# Designing a minibinder against Wolbachia octanoyltransferase

The target is octanoyltransferase from Wolbachia pipientis wMel, an enzyme of protein lipoylation. The binding site combines an arginine-bearing strand, a hydrophobic patch and several surrounding loops.

Target sequence: MTEWLISNQLIDYNCAVKSMEEKIQQIHNNSADELVWLLQHPPLYTAGISATADDIVEKLFPIYKTGRGGKHTYHGPGQRIIYLMLNLKKRNKCDIKLYIRDLSKWIINVLKQFNILGEFREDRIGIWVNHNGVEKKIAAFGIRLRKWVTYHGIALNVFPDLSHYKGIIPCGLQGYGVTSMEELGVKVPLSELDDILKKEFYKIF

Starting binder, 71 residues: MIKIILRNKDQVIVIAYDDDDDDDILEYEVYKLDKNGKPIPSGEHFVEKKDLPKKIEELIKDLGFKLIEKR

Structure prediction before any mutation:
């Protein structure tokens, strides 16, 4: 059975990470159910292992160093954070490529309910949409895995302040833009999105 | 921390991870070199840490990368 937790307050990044690390230990030891945790963070940046200080254009918000790969990303109000703590060994699905494809299919199906055509790209992790002829990322994936229990997950741009991304993306060095459901003309409360996230989850997981 | 840099004619791959980390997977990024030799992000991939040696062998043998740095 997969438990669902929805937090309506903004959750501190370090507190969320600590909570996930404790939960996945329990899941690995079979002392807790799997968890999908829906939340938002206060405005912040995270820095992955390959991030350098030169990648910061303007430090608008606190920067948290993380163990994930890659460089910087943004989290803040209006972005739905979806942290997944699933036991892939118990599901007999110890395949990281399959997990990423299942996550992608899930979010694409959710976006389709709002008439947004999301796409998965095998060479670029995340969910992409075409906005006015330009390919933009609408959901970012940050995947971690310990002993085949997942943690971290997906940041889906529902209605964040997209201007906040400019603090971490050097001018002229970006390959891609970002977008949101709101920028695409879809205004949806998080509670409605959360219901659809849950319904579509069980069609795949 | 482990750092591995691979290069072919027009791409650079940087693989960096903390070997003290209990995580079983890592993410690495592929960069494409522009005409001035400046790296521009062009892709990202996940790989299981236990499969990393096989992945590096594949990059060198099948895709023409050369090992530039390993620390």
């Amino acid at each position: 059975m997969t438990e669902w937790l929805i937090s309506n307050q903004l959750i501190d990044y370090n507190c969320a990470v600590k909570s996930m690390e404790e939960k996945i230990q329990q899941i690995h030891n079979n002392s807790a159910d799997e968890l999908v945790w829906l939340l938002q963070h206060p405005p912040l940046y995270t820095a992955g292992i390959s991030a350098t200080a030169d990648d910061i254009v303007e430090k608008l918000f606190p920067i948290y160093k993380t163990g994930r790969g890659g460089k910087h990303t943004y989290h803040g109000p209006g972005q739905r954070i979806i942290y997944l703590m699933l036991n892939l060994k118990k599901r007999n699905k110890c395949d990281i490529k399959l997990y990423i494809r299942d996550l992608s299919k899930w979010i694409i199906n959710v976006l389709k309910q709002f008439n947004i055509l999301g796409e998965f790209r095998e060479d670029r992790i995340g969910i992409w949409v075409n906005h006015n002829g330009v390919e933009k990322k609408i959901a970012a994936f940050g995947i971690r895995l310990r002993k085949w229990v997942t943690y971290h997950g997906i940041a889906l741009n529902v209605f964040p302040d997209l201007s906040h991304y400019k603090g971490i993306i050097p001018c002229g060095l970006q390959g891609y833009g970002v977008t949101s459901m709101e920028e695409l003309g879809v205004k949806v409360p998080l509670s409605e999105l959360d219901d659809i996230l849950k319904k579509e989850f069980y069609k795949i997981f | 921390m482990i750092k591995i840099i691979l290069r072919n004619k027009d791409q650079v791959i940087v693989i960096a991870y903390d070997d003290d980390d209990d995580d079983d997977i890592l993410e690495y990024e592929v960069y494409k070199l522009d005409k001035n030799g400046k790296p521009i992000p062009s892709g990202e991939h996940f790989v299981e840490k236990k499969d990393l040696p096989k992945k590096i062998e594949e990059l060198i043998k099948d895709l023409g990368f050369k090992l530039i740095e390993k620390r």

At the start, an acidic binder loop, Asp21 to Asp24, faces target Arg144 and Arg146, while binder Ile25 and Phe46 rest on target isoleucines. Each round tests replacements on the best design so far, called the parent. All structures and binding changes described here are computational predictions, not experimental observations.

## Round 1: Asp22Glu + Phe46Tyr

Is there any binding benefit from Asp22Glu + Phe46Tyr? Yes, a predicted benefit, and this variant becomes the parent.

Loop residue 22 lies against target Arg146 either way. On strand 4, Tyr46 keeps the ring's contacts with target Ile100, Ile125 and Ile143 and adds a hydrogen bond to the Ile143 backbone. Gaining a bond without sacrificing packing plausibly explains the benefit, though neither replacement is tested alone.

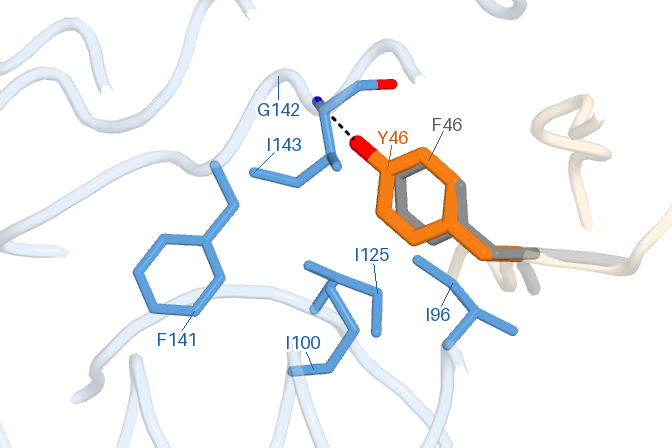
Phe46Tyr, with the old side chain in gray, the new one in orange and target residues including Ile100, Ile125 and Ile143 in blue. In every panel, a dashed line is a polar contact in that particular model; the description keeps to bonds found in a majority of the models.

## Round 2: Glu29Phe + His45Gly

Does Glu29Phe + His45Gly weaken or strengthen binding? Neither; predicted binding is steady, and the parent stays.

On strand 3, Glu29 hydrogen-bonds to target Ser50 and the Gly70 backbone, whereas Phe29 lies against target Gly69, Gly70 and Cys171. On strand 4, Gly45 gives up histidine's packing and hydrogen bond with target Asp123. The new nonpolar contact may offset these losses.

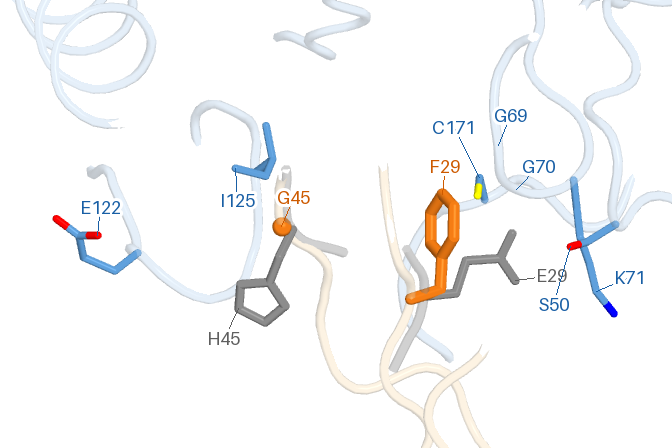
Glu29Phe + His45Gly near target Ser50, Gly69, Gly70, Ile125 and Cys171.

## Round 3: Ile25Phe + Glu27Arg

Does the Ile25Phe + Glu27Arg variant bind more tightly than the parent? No, it is predicted to bind less tightly and is dropped.

Both positions are on strand 3. Phe25 reaches target Trp148 but loses isoleucine's contacts with target Ile143 and Arg144. Arg27 hydrogen-bonds to the backbones of target Gly69 and Phe141, yet brings its positive charge close to target Arg68. Poorer fit, repulsion or both could be responsible.

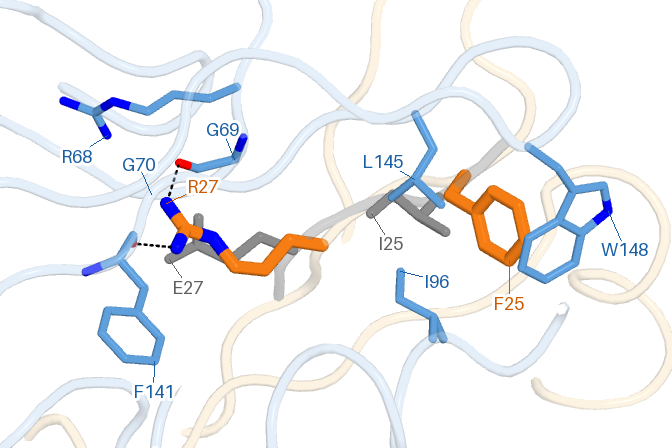
Ile25Phe + Glu27Arg near target Arg68, Gly69, Ile96 and Trp148.

## Round 4: Asp23Tyr + Lys38Leu

Does Asp23Tyr + Lys38Leu make the binder stick better? No, it makes predicted binding far worse, and the parent stays.

In the acidic loop, Asp23 forms salt bridges with target Arg144 and Arg146 and a hydrogen bond with target Tyr151. Neutral Tyr23 still touches these residues but makes none of those bonds, and binder Asp21 also loses its bridge to Arg144. Leu38, on strand 4, settles against target Leu173. Lost charge pairing is the likeliest cause, although the replacements are not separated.

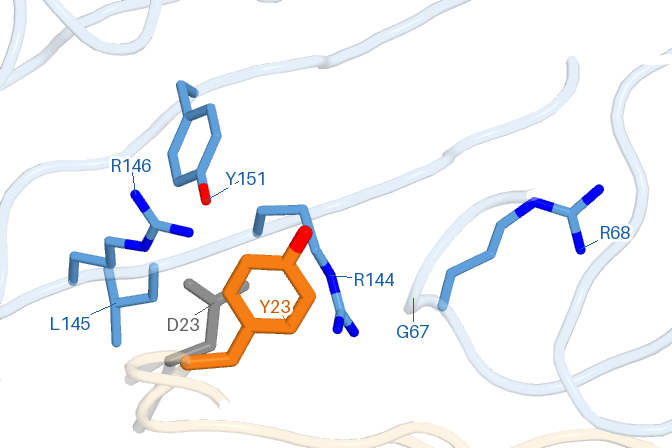
Asp23Tyr near target Arg144, Arg146 and Tyr151.

## Round 5: Ala16Tyr + Glu27Thr + Glu44Phe

What is the expected affinity change for Ala16Tyr + Glu27Thr + Glu44Phe? None to speak of, so the parent stays.

On strand 2, Tyr16 keeps alanine's contact with target Ile49 and extends to Ser50. Thr27 trades packing against target Gly69 for a hydrogen bond to its backbone. On strand 4, Phe44 still touches target Ile125 but forfeits glutamate's salt bridge to target Lys137. Gains and losses appear to balance.

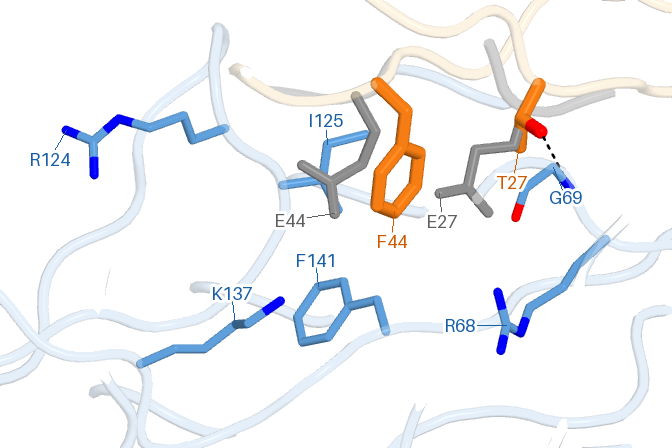
Glu27Thr + Glu44Phe near target Gly69, Ile125 and Lys137.

## Round 6: Glu29Phe + Ser42Ile

Does Glu29Phe + Ser42Ile render the binder less effective? No; it is modelled as about equally effective and is not carried forward.

Phe29 again exchanges hydrogen bonds for packing over target Gly69 and Gly70. On strand 4, Ile42 only grazes the target, as serine does, so its extra bulk seems to find little use.

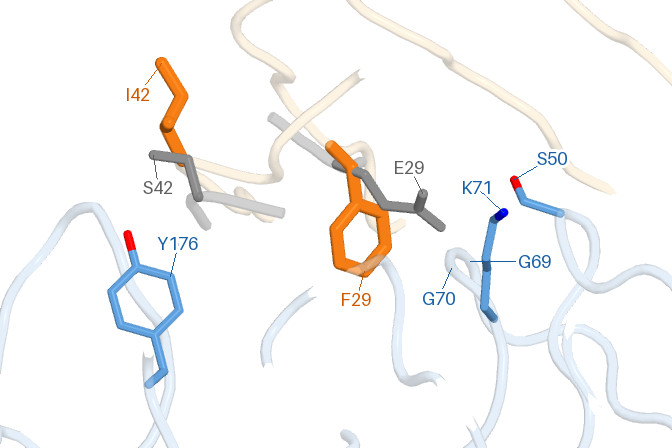
Glu29Phe + Ser42Ile near target Gly69, Gly70 and Tyr176.

## Round 7: Glu22Asp + Glu29Phe + His45Arg

Does Glu22Asp + Glu29Phe + His45Arg bring any binding benefit? None. The combination is a predicted liability and is dropped.

Asp22 still touches target Arg146, and Phe29 makes its familiar trade. Arg45 stays against target Asp123 but loses histidine's hydrogen bond to that backbone. Round 2 loses the same bond without a net penalty, so the contacts do not clearly explain the decline.

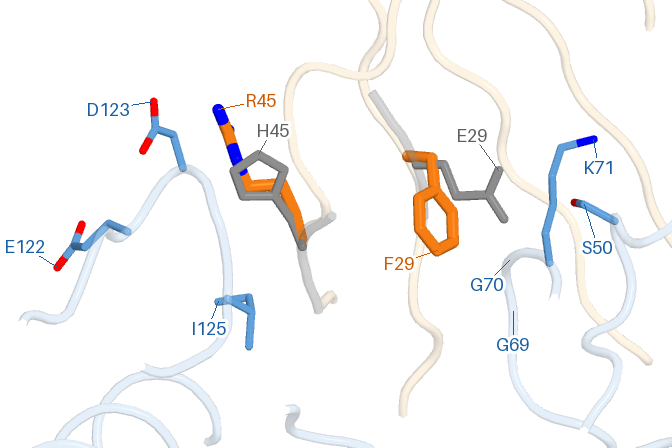
Glu29Phe + His45Arg near target Gly69, Gly70 and Asp123.

## Round 8: Glu29Phe + Glu44Leu

Is binding weakened or strengthened by Glu29Phe + Glu44Leu? Neither; computed binding holds steady, and the parent stays.

Phe29 lacks glutamate's hydrogen bonds and touches target Gly70 and Cys171. Leu44 loses the bridge to target Lys137 but gains a backbone hydrogen bond with target Ile125 and contact with Phe141. Trading polar interactions for packing again seems to come out even.

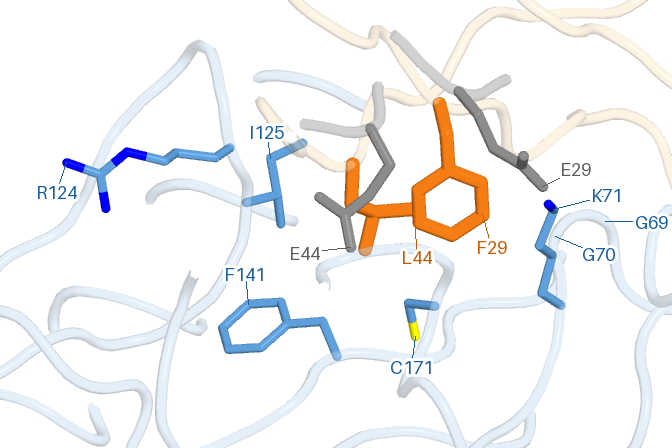
Glu29Phe + Glu44Leu near target Gly70, Ile125, Phe141 and Cys171.

## Round 9: Lys35Glu + Glu44Asn + Leu52Val

Does Lys35Glu + Glu44Asn + Leu52Val give tighter binding than the parent? Yes, slightly tighter in the prediction, and this becomes the parent.

Asn44 gives up the bridge to target Lys137, keeps contact with target Ile125 and gains hydrogen bonds to the backbones of Asp123 and Ile125. Binder positions 35, in a loop, and 52, in the helix, make no lasting target contact. Better backbone pairing is a plausible explanation, though indirect effects remain possible.

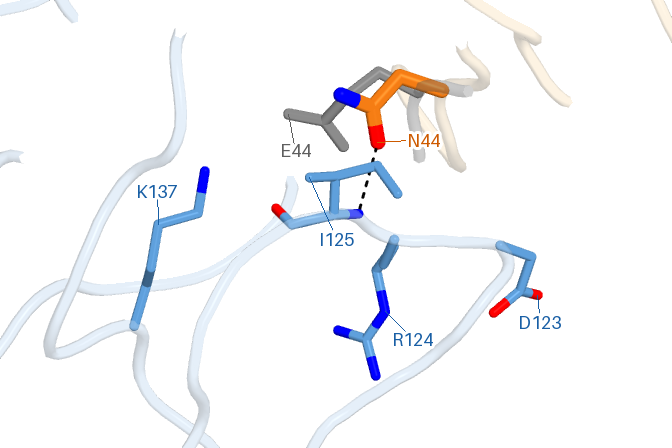
Glu44Asn near target Asp123, Ile125 and Lys137.

## Round 10: Ile25Val + Ser42Val + Glu48Leu

Does the binder stick better with Ile25Val + Ser42Val + Glu48Leu? Yes, predicted binding improves, and all three are carried forward.

On strand 4, Leu48 keeps glutamate's contact with target Trp148 and adds Ile96, a nonpolar surface that should suit leucine. The smaller Val25 loses target Ile143 but retains Ile96, Arg144 and Leu145. The Val42 backbone now hydrogen-bonds to target Tyr176, and binder Tyr46 gains a bond to the backbone of target Phe141. Any of these changes may contribute.

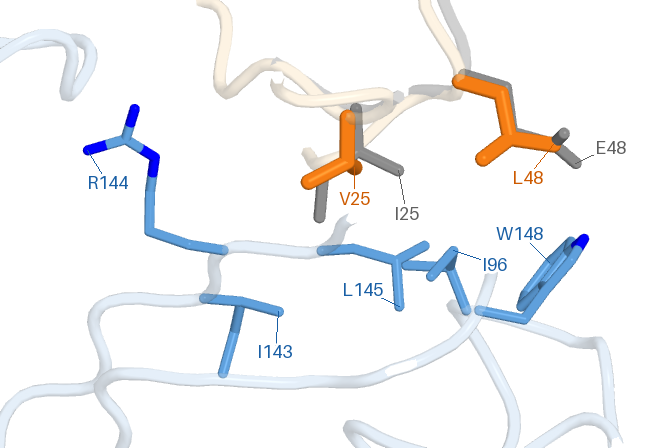
Ile25Val + Glu48Leu near target Ile96, Leu145 and Trp148.

## Round 11: Ile2Thr + Ala16Glu + His45Gln

What affinity change is expected from Ile2Thr + Ala16Glu + His45Gln? A slight decrease, so the parent stays.

Glu16 rests on target Ile49, which alanine now only brushes, and hydrogen-bonds to Ser50. Gln45 adds bonds to the backbones of target Glu122 and Asp123, while binder Asn44 shifts its backbone pairing from Asp123 to Ile125. These contacts do not explain the decrease. Position 2 has no steady target contact, but a polar threonine on strand 1 might disturb the binder's own packing.

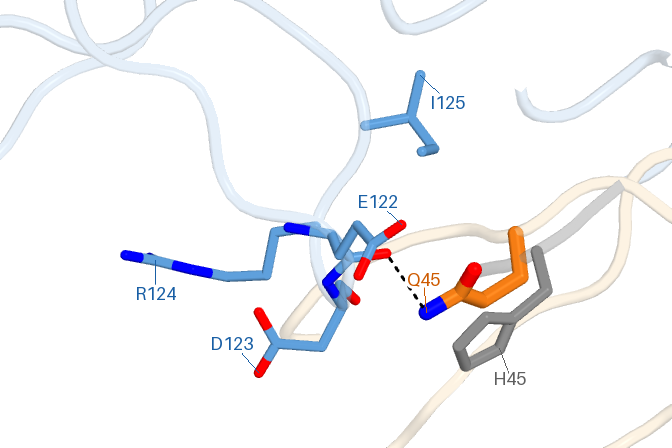
His45Gln near target Glu122 and Asp123.

## Round 12: Ile40Leu + Pro41Leu + Gly43Leu

Does Ile40Leu + Pro41Leu + Gly43Leu make the binder less effective? Yes, it is predicted to be less effective, and the variant is dropped.

These strand 4 positions only skim the target in the parent. Leu40 still does, while Leu41 meets target Gly175 and Tyr176, and Leu43 meets target Arg124. Although other contacts form too, binder Asn44 loses its hold on target Asp123 and Ile125. The added bulk may push that part of the strand out of place.

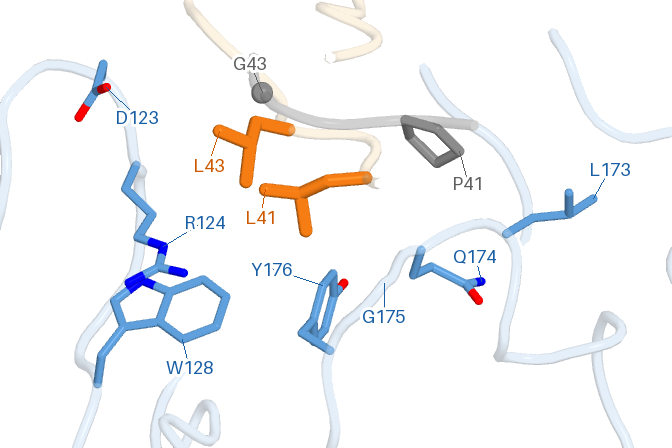
Pro41Leu + Gly43Leu near target Arg124, Gly175 and Tyr176.

## Round 13: Ala16Glu + Glu29Phe

Is there any binding benefit from Ala16Glu + Glu29Phe? Yes, a slight predicted benefit, and this becomes the parent.

Glu16 again touches target Ile49 and hydrogen-bonds to Ser50. Phe29 covers target Gly69 and Gly70, where glutamate touches only Gly70. By this stage Glu29 has already lost its earlier hydrogen bonds, so replacing it may cost less, while Glu16 gives target Ser50 a partner. Neither replacement is isolated.

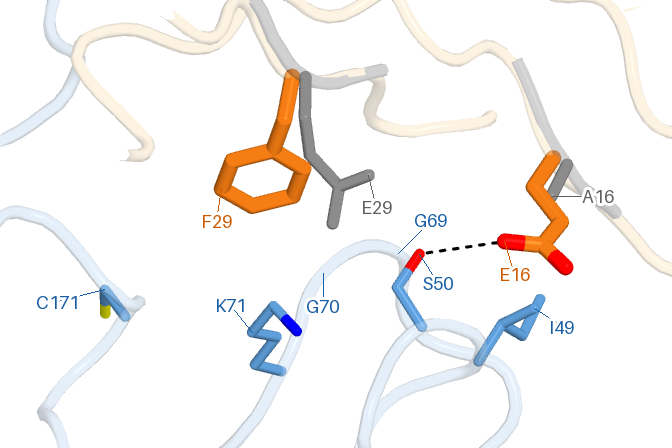
Ala16Glu + Glu29Phe near target Ile49, Ser50, Gly69 and Gly70.

## Round 14: Leu59Tyr + Lys66Glu

Does Leu59Tyr + Lys66Glu weaken or strengthen binding? Neither, according to the prediction, and the parent stays.

Positions 59, in the helix, and 66, on strand 5, make no lasting target contact before or after. Elsewhere, binder Glu16 loses its contacts while Glu27 and Phe29 gain some, with no evident net effect.

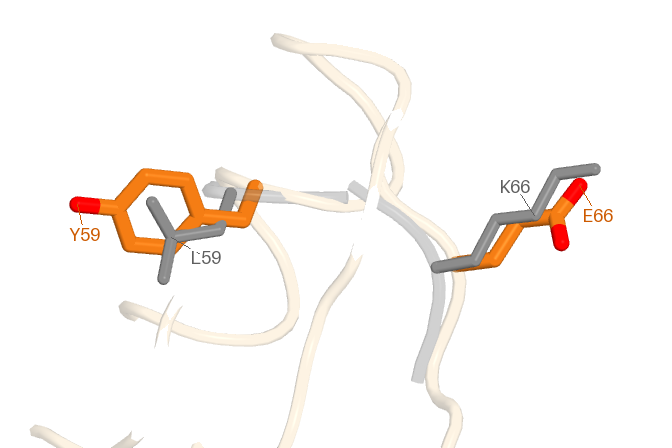
Leu59Tyr + Lys66Glu, with no target residue close enough to draw.

## Round 15: Asp19Pro + Leu63Glu + Lys70Tyr

Does the Asp19Pro + Leu63Glu + Lys70Tyr variant bind more tightly than the parent? No, it is computed to bind about as tightly and is not kept.

These positions lie in a loop, the helix and strand 5, respectively. None engages the target, which fits the outcome, although binder Tyr46 loses its bond to target Phe141.

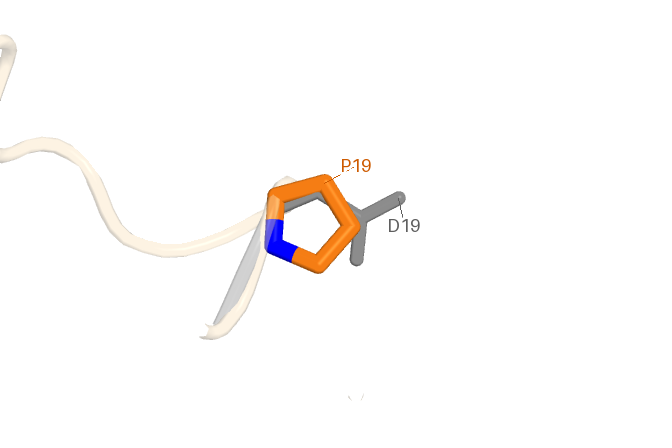
Asp19Pro, with no target residue near enough to show.

## Round 16: Pro39Leu + Leu63Glu

Does Pro39Leu + Leu63Glu help the binder stick? No, predicted binding stays roughly where it is, and the parent remains.

On strand 4, Leu39 just brushes target Gln174, where proline has no lasting contact. Glu63 stays off the interface. Binder Phe29 picks up target Leu173, apparently too small a change to matter.

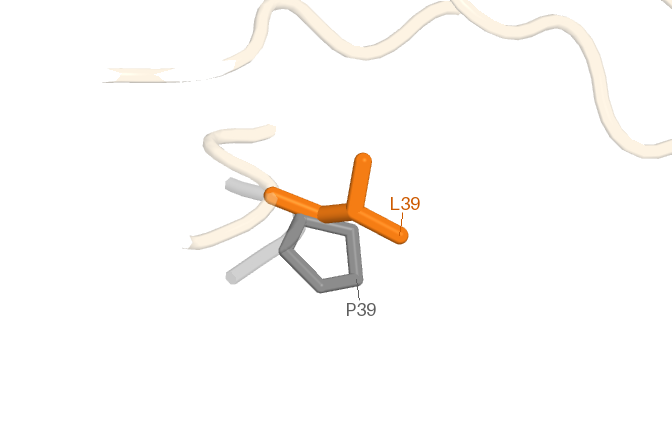
Pro39Leu, with no target residue close enough to draw.

## Round 17: Asp21Ser + His45Gln

What is the expected affinity change for Asp21Ser + His45Gln? Essentially none, so the parent stays.

Ser21 loses the salt bridge to target Arg144. Gln45 exchanges packing against target Asp123 for a bond to the Glu122 backbone, and binder Phe29 gains target Cys171 and Gly172. Unless these gains mask its loss, the Asp21 bridge seems dispensable, which points toward Asp23 as the larger loss in round 4.

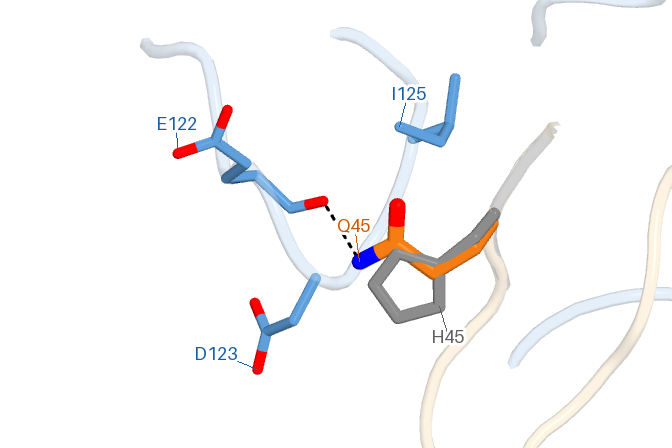
His45Gln near target Glu122, Asp123 and Ile125.

## Round 18: Asp24Leu + Leu48Gln

Does Asp24Leu + Leu48Gln render the binder less effective? No; it is predicted to be about equally effective and is not kept.

Loop residue Leu24 preserves backbone pairing with target Leu145 and swaps a hydrogen bond to target Lys147 for packing against Leu145, Lys147 and Trp148. Gln48 keeps target Trp148 but loses Ile96, and binder Glu22 loses a salt bridge to target Arg146. The new packing may compensate.

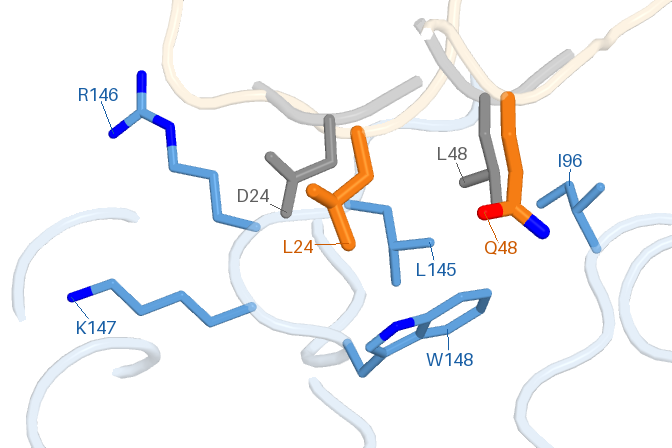
Asp24Leu + Leu48Gln near target Ile96, Leu145, Lys147 and Trp148.

## The resulting design

The best design is the round 13 variant, which accumulates the replacements of rounds 1, 9, 10 and 13. It is predicted to bind far better than the start, and its interface is modelled with confidence.

Final sequence: MIKIILRNKDQVIVIEYDDDDEDDVLEYFVYKLDENGKPIPVGNHYVLKKDVPKKIEELIKDLGFKLIEKR

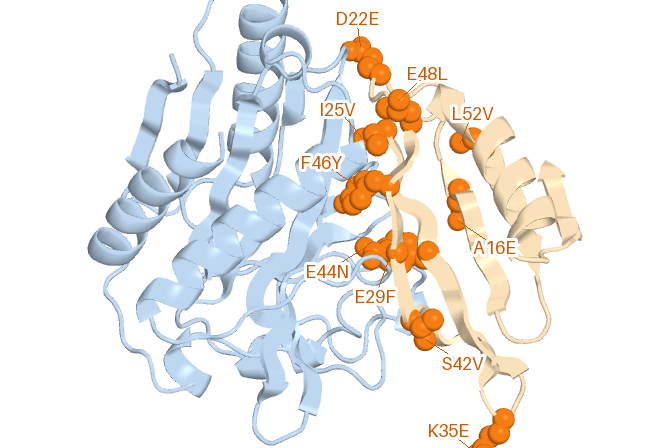
The whole final complex, with the target in pale blue, the binder in pale orange and side chains that differ from the start as orange spheres.

## What this target wants from a binder

The predictions favor an acidic loop facing target Arg144 and Arg146, especially binder Asp23, supported by Glu22. Position 21 appears more tolerant, as does position 24, which pairs with target Leu145 through its backbone.

On the hydrophobic patch, they favor compact aliphatic side chains, as in binder Val25 and Leu48, together with Tyr46, which both packs and hydrogen-bonds to the target backbone. Smaller predicted gains accompany binder Asn44 against target Asp123 and Ile125, and binder Glu16 with Phe29 against target Ser50, Gly69 and Gly70. Because replacements come in groups, each preference is an inference.

The predictions disfavor combinations that remove the charge at binder position 23, place a large ring at 25 with a positive charge at 27, or crowd positions 40 to 43 with leucines. Extra contacts alone do not ensure better predicted binding, particularly when they displace existing salt bridges or backbone pairing.